# Design review: an antibody Fv against a Vibrio DUF2543 family protein

The target was a DUF2543 family protein from Vibrio, possibly a single domain of it.

Target sequence: MNESRTPQQNELMDKYYRPVNGSQQRSYDARTDLESHIMKVISKLEYSIDLFDDAIFSATEELESIDMDGQRKEDLLEVIHSLECDKSDFENQKICIERGMEEMCDRFEIETD

Starting Fv, numbered sequentially along each chain: VH: QVQLQQSGAELVKPGASVKLSCKASGYIFTSYATNWVRQRPEQGLEWIGWIDLEKDKIQYNEKFKGKATLTTDTSSSTAYMQLSRLTSEDSAVYFCARSRVNSGLGYWGQGTLVTVSA VL: DIVMTQSPATLSVTPGDRVSLSCRASQSIGFYFHWYQQKSHESPRLLIKYAFELESGIPSRFSGSGSGSDFTLSINSVEPEDVGVYYCQNGYTDVITFGAGTKLELK

A model of the two together, with the target as the first chain:
Amino acid sequence: MNESRTPQQNELMDKYYRPVNGSQQRSYDARTDLESHIMKVISKLEYSIDLFDDAIFSATEELESIDMDGQRKEDLLEVIHSLECDKSDFENQKICIERGMEEMCDRFEIETD
Amino acid sequence: QVQLQQSGAELVKPGASVKLSCKASGYIFTSYATNWVRQRPEQGLEWIGWIDLEKDKIQYNEKFKGKATLTTDTSSSTAYMQLSRLTSEDSAVYFCARSRVNSGLGYWGQGTLVTVSA
Amino acid sequence: DIVMTQSPATLSVTPGDRVSLSCRASQSIGFYFHWYQQKSHESPRLLIKYAFELESGIPSRFSGSGSGSDFTLSINSVEPEDVGVYYCQNGYTDVITFGAGTKLELK
Repeated sequence: MNESRTPQQNELMDKYYRPVNGSQQRSYDARTDLESHIMKVISKLEYSIDLFDDAIFSATEELESIDMDGQRKEDLLEVIHSLECDKSDFENQKICIERGMEEMCDRFEIETD
Repeated sequence: QVQLQQSGAELVKPGASVKLSCKASGYIFTSYATNWVRQRPEQGLEWIGWIDLEKDKIQYNEKFKGKATLTTDTSSSTAYMQLSRLTSEDSAVYFCARSRVNSGLGYWGQGTLVTVSA
Repeated sequence: DIVMTQSPATLSVTPGDRVSLSCRASQSIGFYFHWYQQKSHESPRLLIKYAFELESGIPSRFSGSGSGSDFTLSINSVEPEDVGVYYCQNGYTDVITFGAGTKLELK
């Protein structure tokens, strides 16, 4: 089936991909709305990354306890490694989202410069 | 909890150097940038630079290149700033602050007063 | 460097007033923009990050708006403890720049 643009698809294209001046101002306003939602996601990912760092810090302090036995030490090292992996996953997701936002901004900024 | 404890006030003569310290506690020191900010009497905030061990990078405000040198000691979770060739225009309160890059400066030290007097 | 221009330089208010503080960046910085409050003899305090996100512990009377190059900090009902200097900050580039500050004082 040949997928040509519907009127709704044309409206979406007009809303998000127009230059910044007369009609461009409407596209810029719609993009700004989307960007604010994306920035909220980025901010939440950043907060989550901070929470992983807090957990890793707490686990590392426990690891340095003079009362730590060998098995508990090994278990704690495994938890720390798992937290570091999870943190890395969230960092990668934040980077991916930031790159997508940059690509959207560059499309509009090319037309204003 | 997250704390940045700065070294005590300094009274120095023109031409001298001073090394200010900022001891971090309650967080993974190497996962965050440490920023330095100057505030001269009755003036605004001037960013001096940051040091980020995770990125292995130091960024300076061009104005402070040659004046300020940022270093760390990871074993003590302490950031340092050396200010050289001091003049009376360097008399100020110097803050350290923690951030991630492009994020806000969420945690600040109490500031260190440096007075340069003949 | 990105120049951050704050206005007004001083704002005299009465408790209960609704006020707005303005900051303009010399180029677009998107939402990578932060507000700080500094009270007399204190360290600066992060109020709002990413133009609109209230920091934990900041009263809901504070709000931020704007994007790109024009940003506003609003206080919908000023309290006496809000007296101080408010700074905006570029967070878009690795080189951080602050505005000159807006002093909020009581009449």

All structures and binding outcomes described here were predicted by computation, and none was measured.

## Trial 1: VH G26K/S31D/Y32I and VL F52L

VH Gly26 grazed target Phe57, VH Ser31 grazed target Asp53 and Lys87, and VH Tyr32 rested on and hydrogen-bonded to target Asp50. VL Phe52 lay against target Ser36, Met39 and Lys40.

The prediction placed this variant far below the parent sequence, the best design so far, which was retained. No reliable binding orientation emerged. Isoleucine could not have kept the tyrosine's hydrogen bond, but no single replacement could be blamed.

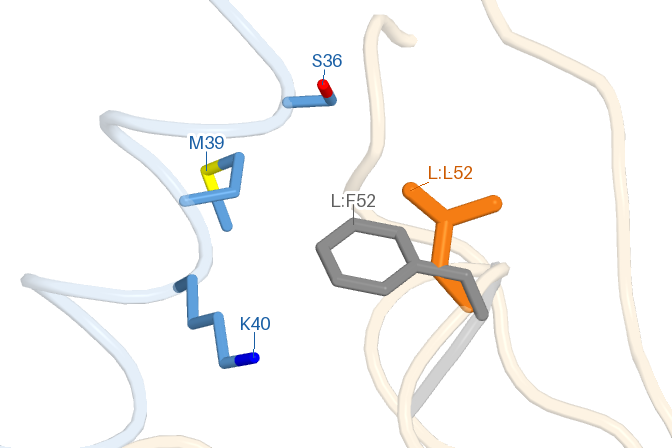
VL F52L laid onto the parent's pose near target Ser36, Met39 and Lys40, with the old side chain gray, the new one orange and target residues blue. Each close-up shows one of several predicted models, with close polar atoms joined by dashes; a bond that most other predictions lack is treated as absent in the text.

## Trial 2: VL F31S

VL Phe31, in CDR-L1, covered Glu35, Ser36 and Met39 on a target helix.

The predicted outcome was a loss of affinity, and the parent stayed. Serine reached only target Met39, and the salt bridge from VL Lys49 to target Glu46 disappeared. Giving up contacts without gaining others may have been the cost, though this did not establish a need for a large side chain.

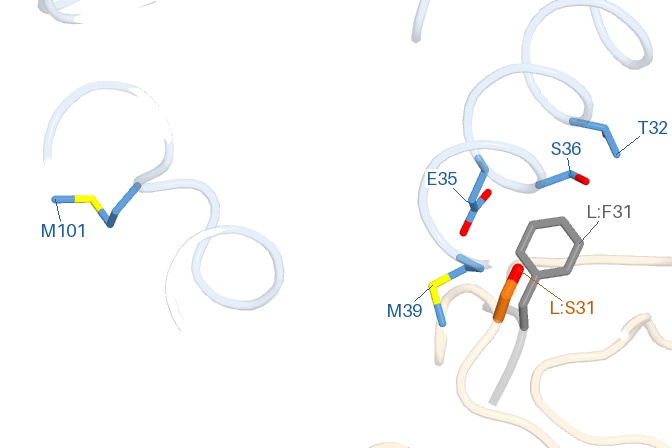
VL F31S beside target Glu35, Ser36 and Met39.

## Trial 3: VL S28N

VL Ser28, also in CDR-L1, had no consistent contact with the target.

Applied to this binder, S28N yielded predicted binding about equal to the parent's and was not adopted. Asparagine found no lasting partner either, which probably explained the indifference.

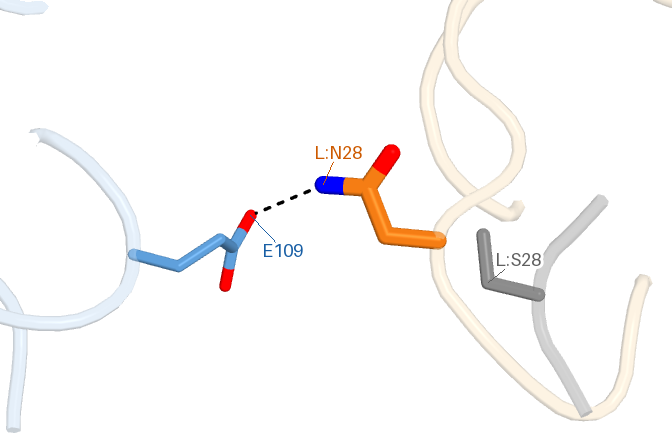
VL S28N with target Glu109.

## Trial 4: VH G26F/R100D and VL S28N/F31Y

VH Arg100, in CDR-H3, formed salt bridges with target Asp50 and Asp53 while lying near the like-charged target Lys87. VH Gly26 brushed target Phe57, VL Ser28 was free, and VL Phe31 covered target Glu35, Ser36 and Met39.

The modelled grip loosened greatly, and the variant was dropped. It could not be placed with confidence. R100D was a natural suspect, since it would set a negative charge against two target aspartates, but it was not tested alone.

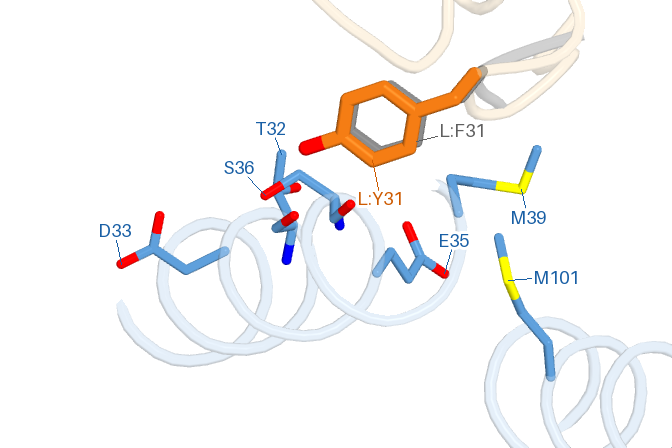
VL F31Y overlaid on the parent's pose near target Glu35, Ser36 and Met39.

## Trial 5: VH I28F

VH Ile28, in CDR-H1, sat against target Asp53, Ile56 and Phe57.

The calculation put I28F below the parent sequence, which was kept. Phenylalanine retained the two hydrophobic partners but left target Asp53, which gained a hydrogen bond from VH Tyr32. The VL Lys49 bridge to target Glu46 was lost. The ring may have fitted these surroundings less well than the compact, branched isoleucine.

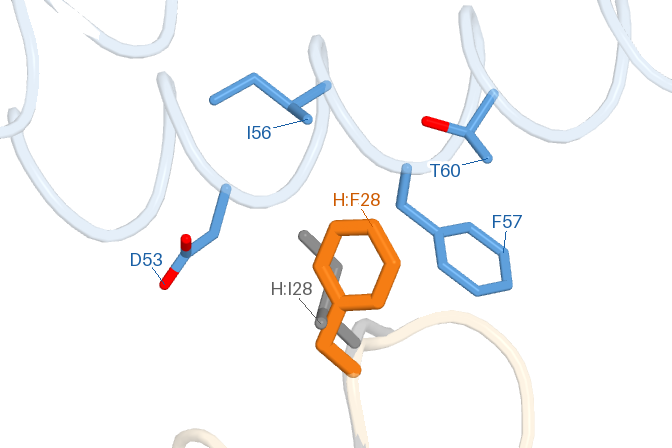
VH I28F beside target Asp53, Ile56 and Phe57.

## Trial 6: VH Y27F/S31D and VL F31L/K49V

VH Tyr27 skimmed target Phe57, and VH Ser31 skimmed target Asp53 and Lys87. VL Phe31 lay over target Glu35, Ser36 and Met39, while the framework residue VL Lys49 paired with target Glu46.

A large loss of affinity was predicted, so the parent stood. The modelled complex was too uncertain to interpret. Valine could not form the salt bridge, and VH Asp31 might have been repelled by target Asp53, but neither effect was isolated.

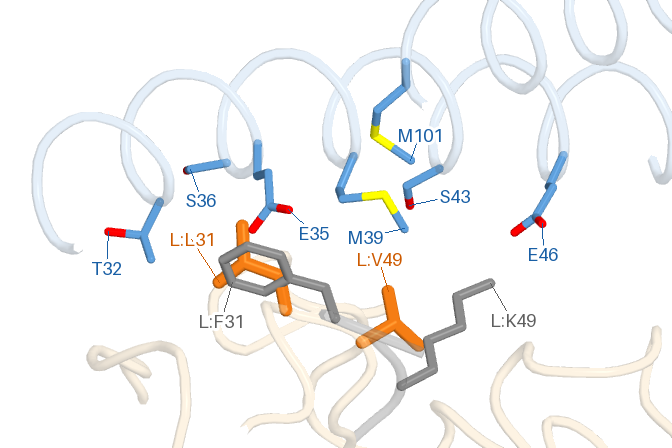
VL F31L/K49V near target Glu35, Ser36, Met39 and Glu46.

## Trial 7: VH Y27E/S31K/S103D and VL Y32L

VH Ser103 hydrogen-bonded to target Glu46, and VL Tyr32 leaned on target Met39. VH Tyr27 made slight contact with target Phe57, as VH Ser31 did with target Asp53 and Lys87.

These replacements yielded a much looser predicted binder and were discarded. No dependable pose was found. An aspartate facing target Glu46 would exchange a hydrogen bond for repulsion, one plausible contributor among several.

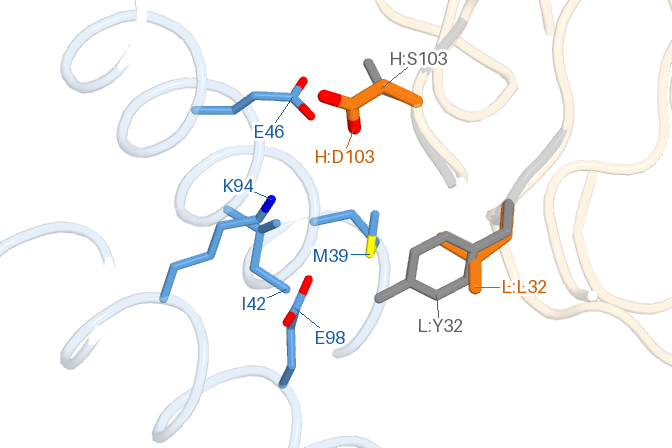
VL Y32L and VH S103D overlaid on the parent's pose near target Met39, Ile42 and Glu46.

## Trial 8: VH I28Y

This replacement again concerned VH Ile28, which touched target Asp53, Ile56 and Phe57.

The predicted grip loosened, and isoleucine stayed. Tyrosine kept target Asp53 and Ile56 but lost Phe57, while VH Ser31 gained a hydrogen bond to target Asp53. Each aromatic residue tried alone here had surrendered one of isoleucine's partners, suggesting that extra bulk did not by itself improve the fit.

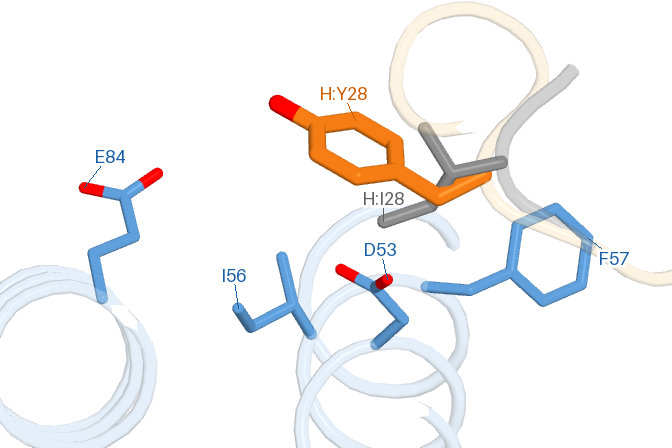
VH I28Y beside target Asp53, Ile56 and Phe57.

## Trial 9: VL E53T

VL Glu53, in CDR-L2, rested against target Ser43.

Modelling ranked E53T below the parent sequence, and it was set aside. Threonine only grazed target Ser43. VL Tyr50 also lost that residue and VL Tyr32 lost target Met39, although VH Tyr32 gained a hydrogen bond to target Asp53. VL apparently sat less snugly, perhaps because an acidic side chain suited the neighborhood of target Lys40 and Lys44.

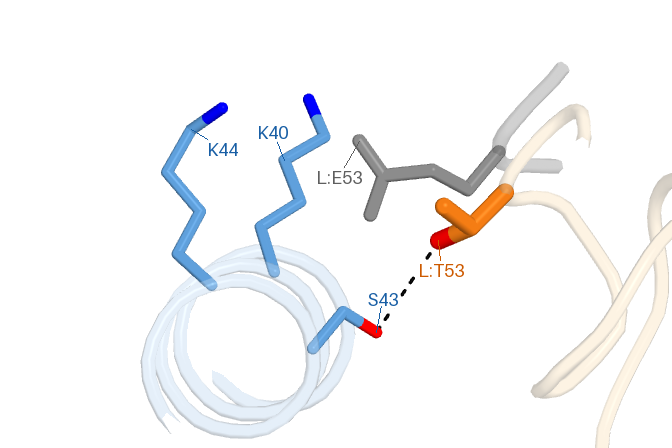
VL E53T beside target Lys40, Ser43 and Lys44.

## Trial 10: VH G26W/Y32R and VL Y32N/Y50L

VL Tyr50 spanned target Met39, Ser43 and Glu46, hydrogen-bonding to the last. VL Tyr32 touched target Met39, VH Tyr32 hydrogen-bonded to target Asp50, and VH Gly26 brushed target Phe57.

The predicted outcome was a steep fall in affinity, leaving the parent in place. The variant had no trustworthy placement. Removing three contacting tyrosines at once probably cost both surface coverage and hydrogen bonds, even though arginine could in principle pair with target Asp50.

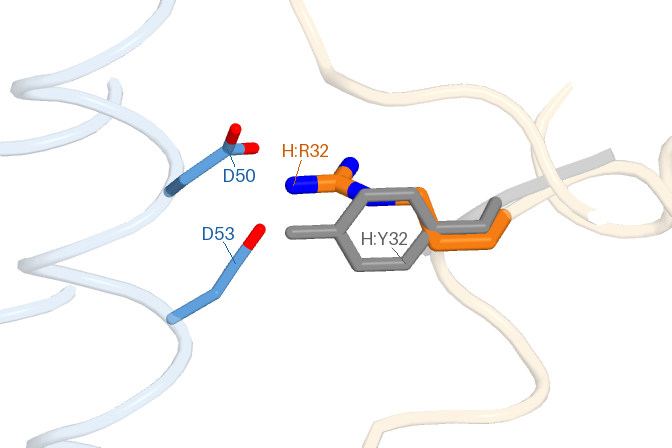
VH Y32R overlaid on the parent's pose near target Asp50 and Asp53.

## Trial 11: VH G26I/S31W and VL S28G/Y32L

VL Tyr32 lay against target Met39, whereas VL Ser28 had no regular partner. VH Gly26 lightly touched target Phe57, and VH Ser31 lightly touched target Asp53 and Lys87.

The combination gave a far weaker binder in the prediction and was not kept. Its orientation was unresolved, so contacts offered no explanation. Two bulky residues might have crowded CDR-H1, or the VL tyrosine might have been missed.

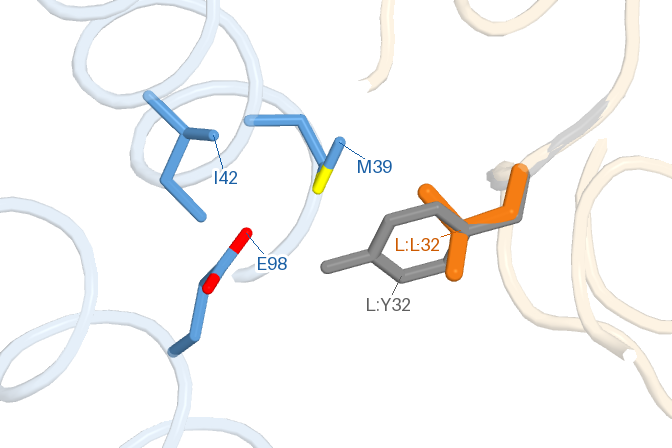
VL Y32L overlaid on the parent's pose near target Met39, Ile42 and Glu98.

## Trial 12: VH E54H

VH Glu54, in CDR-H2, formed a salt bridge with target Lys87 but also lay near the like-charged target Glu91.

The computed grip loosened, and glutamate was retained. Histidine hydrogen-bonded to target Glu91 but gave up the bridge to target Lys87, and the VL Lys49 bridge to target Glu46 also vanished. Relieving the repulsion apparently did not repay those losses.

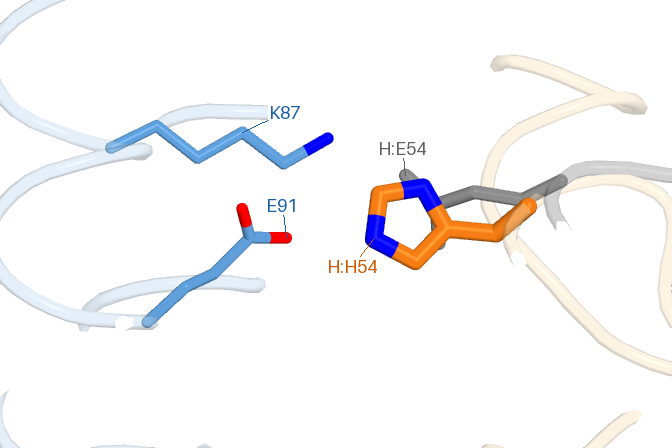
VH E54H with target Lys87 and Glu91.

## Trial 13: VH Y27H/I28F and VL Y32F/Y50L

VH Tyr27 skimmed target Phe57, and VH Ile28 contacted target Asp53, Ile56 and Phe57. VL Tyr32 and Tyr50 shared target Met39, with VL Tyr50 also reaching target Ser43 and hydrogen-bonding to target Glu46.

The prediction put this variant far below the parent sequence, which remained. No credible pose resulted. Y50L would remove a hydrogen bond, and I28F had been unfavorable alone, but their shares of the loss were unknown.

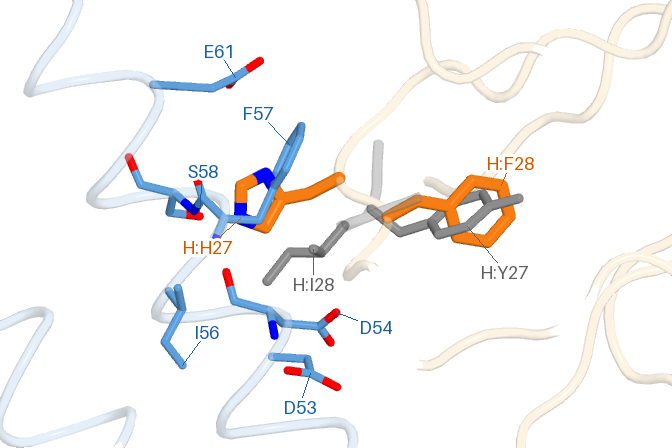
VH Y27H/I28F overlaid on the parent's pose near target Asp53, Ile56 and Phe57.

## Trial 14: VL F31K

The ring of VL Phe31 lay across target Glu35, Ser36 and Met39.

The predicted outcome was lower affinity, and the replacement was rejected. Lysine touched all three residues and added a hydrogen bond to target Ser36, while the binder shifted on the target. The contacts did not explain the loss, and no salt bridge with target Glu35 appeared.

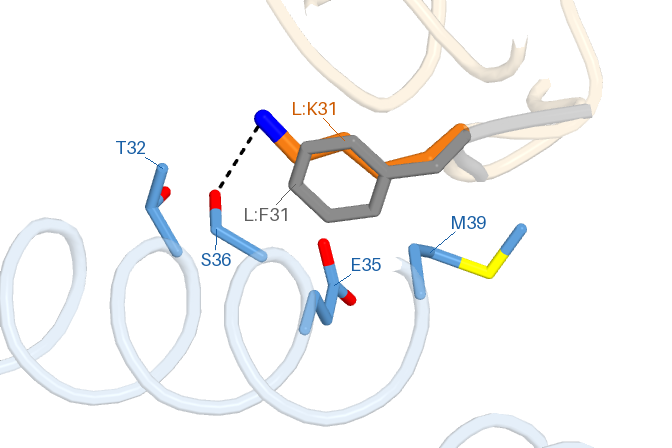
VL F31K near target Glu35, Ser36 and Met39, with the parent overlaid on the new pose.

## Trial 15: VH Y27W/I28K and VL F31R/K49H

VH Tyr27 grazed target Phe57, and VH Ile28 sat against target Asp53, Ile56 and Phe57. VL Phe31 covered target Glu35, Ser36 and Met39, and VL Lys49 bridged to target Glu46.

Together these replacements yielded a much looser predicted binder, and the parent was kept. The pose was again uncertain. Putting charges in place of two hydrophobic contact residues may have hurt, as may losing the lysine.

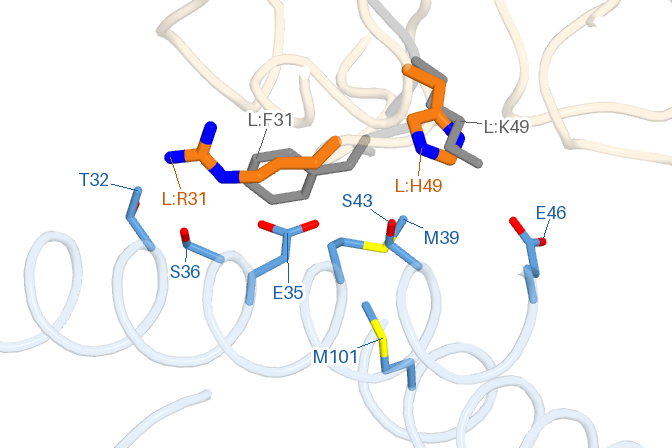
VL F31R/K49H near target Glu35, Ser36, Met39 and Glu46.

## Trial 16: VH I28F/S31R/K55E and VL E53D

VH Ile28 contacted target Asp53, Ile56 and Phe57, while VH Ser31 only brushed target Asp53 and Lys87. VH Lys55 had no persistent partner, and VL Glu53 rested on target Ser43.

The predicted grip tightened, and this variant became the parent sequence. VH Arg31 formed salt bridges with target Asp53 and Glu84, despite the nearby target Lys87. VL Asp53 bridged to target Lys40 and hydrogen-bonded to target Ser43. VH Phe28 touched target Ile56 and Phe57. VH Glu55 stayed free, and VH Glu54 no longer lay close to target Glu91.

Better charge pairing on both chains was the likeliest reason, though no replacement could be credited individually. I28F had lowered predicted affinity alone, so it may have been merely tolerated, or may have suited an arginine taking over its contact with target Asp53.

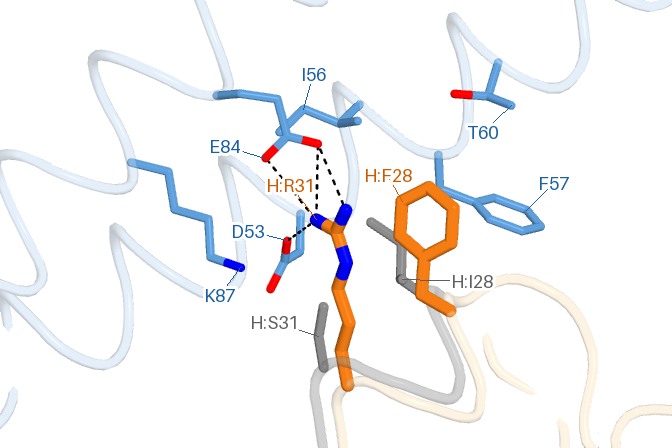
VH I28F/S31R beside target Asp53, Ile56, Phe57, Glu84 and Lys87.

## Trial 17: VL F31G

In the new parent, VL Phe31 still lay against target Glu35, Ser36 and Met39.

The prediction placed F31G above the parent sequence, and it was carried forward. Glycine only skimmed target Glu35 and Met39, and the binder shifted. VL Tyr32 gained a hydrogen bond to target Glu98, while VL Asp53 settled against target Ser43 and Lys44. The salt bridges from VL Lys49 to target Glu46 and from VL Asp53 to target Lys40 were lost.

Removing the side chain, or freeing the backbone, may have allowed a better overall seating. Serine had not helped here, but it was tested in the earlier parent, so the gain could have depended on glycine itself or on the trial 16 replacements.

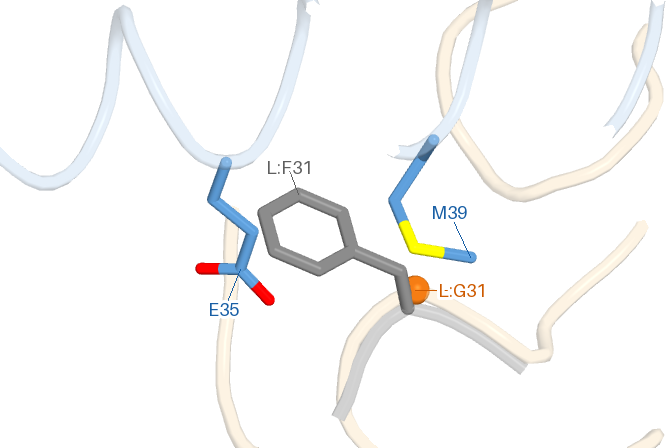
VL F31G near target Glu35 and Met39, with the parent overlaid on the new pose.

## The final design

The best design carried VH I28F/S31R/K55E and VL F31G/E53D. Its predicted binding was far better than that of the starting Fv, with moderate confidence in the modelled interface.

Final sequence: VH: QVQLQQSGAELVKPGASVKLSCKASGYFFTRYATNWVRQRPEQGLEWIGWIDLEEDKIQYNEKFKGKATLTTDTSSSTAYMQLSRLTSEDSAVYFCARSRVNSGLGYWGQGTLVTVSA VL: DIVMTQSPATLSVTPGDRVSLSCRASQSIGGYFHWYQQKSHESPRLLIKYAFDLESGIPSRFSGSGSGSDFTLSINSVEPEDVGVYYCQNGYTDVITFGAGTKLELK

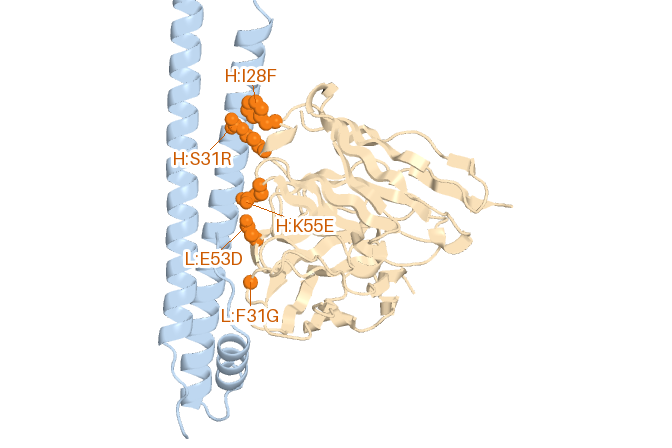
The whole final complex, with the target pale blue, the binder pale orange and side chains that differ from the start as orange spheres.

## What the predictions favored against this target

On VH, the predictions favored arginines and hydrogen-bond donors facing the target's acidic helical surface. VH Arg100 paired with target Asp50 and Asp53, and VH Arg31 with target Asp53 and Glu84. VH Tyr32 bonded to target Asp50, and VH Ser103 to target Glu46. Target Ile56 and Phe57 suited a hydrophobic residue at VH 28, although enlarging it alone was unfavorable.

On VL, they favored aromatic residues around target Met39, supplied by Tyr32, Tyr50 and Phe52, with the two tyrosines also bonding to target Glu98 and Glu46, respectively. An acidic residue suited VL 53, where aspartate finally paired with target Lys44 and bonded to target Ser43. Glycine was preferred at VL 31 in the final background. At the edge, VL Ser28 reached target Asn10, and VL Tyr92 bonded to the backbone of target Arg5.

The predictions argued against serine or lysine at VL 31, threonine at VL 53 and histidine at VH 54, at least in the starting design. Adding acids opposite the target's acids and replacing the contacting tyrosines also looked risky, though that evidence came only from combined replacements. A new hydrogen bond did not guarantee a predicted gain, and a lost salt bridge did not rule one out, so the fit of the whole interface was the better guide.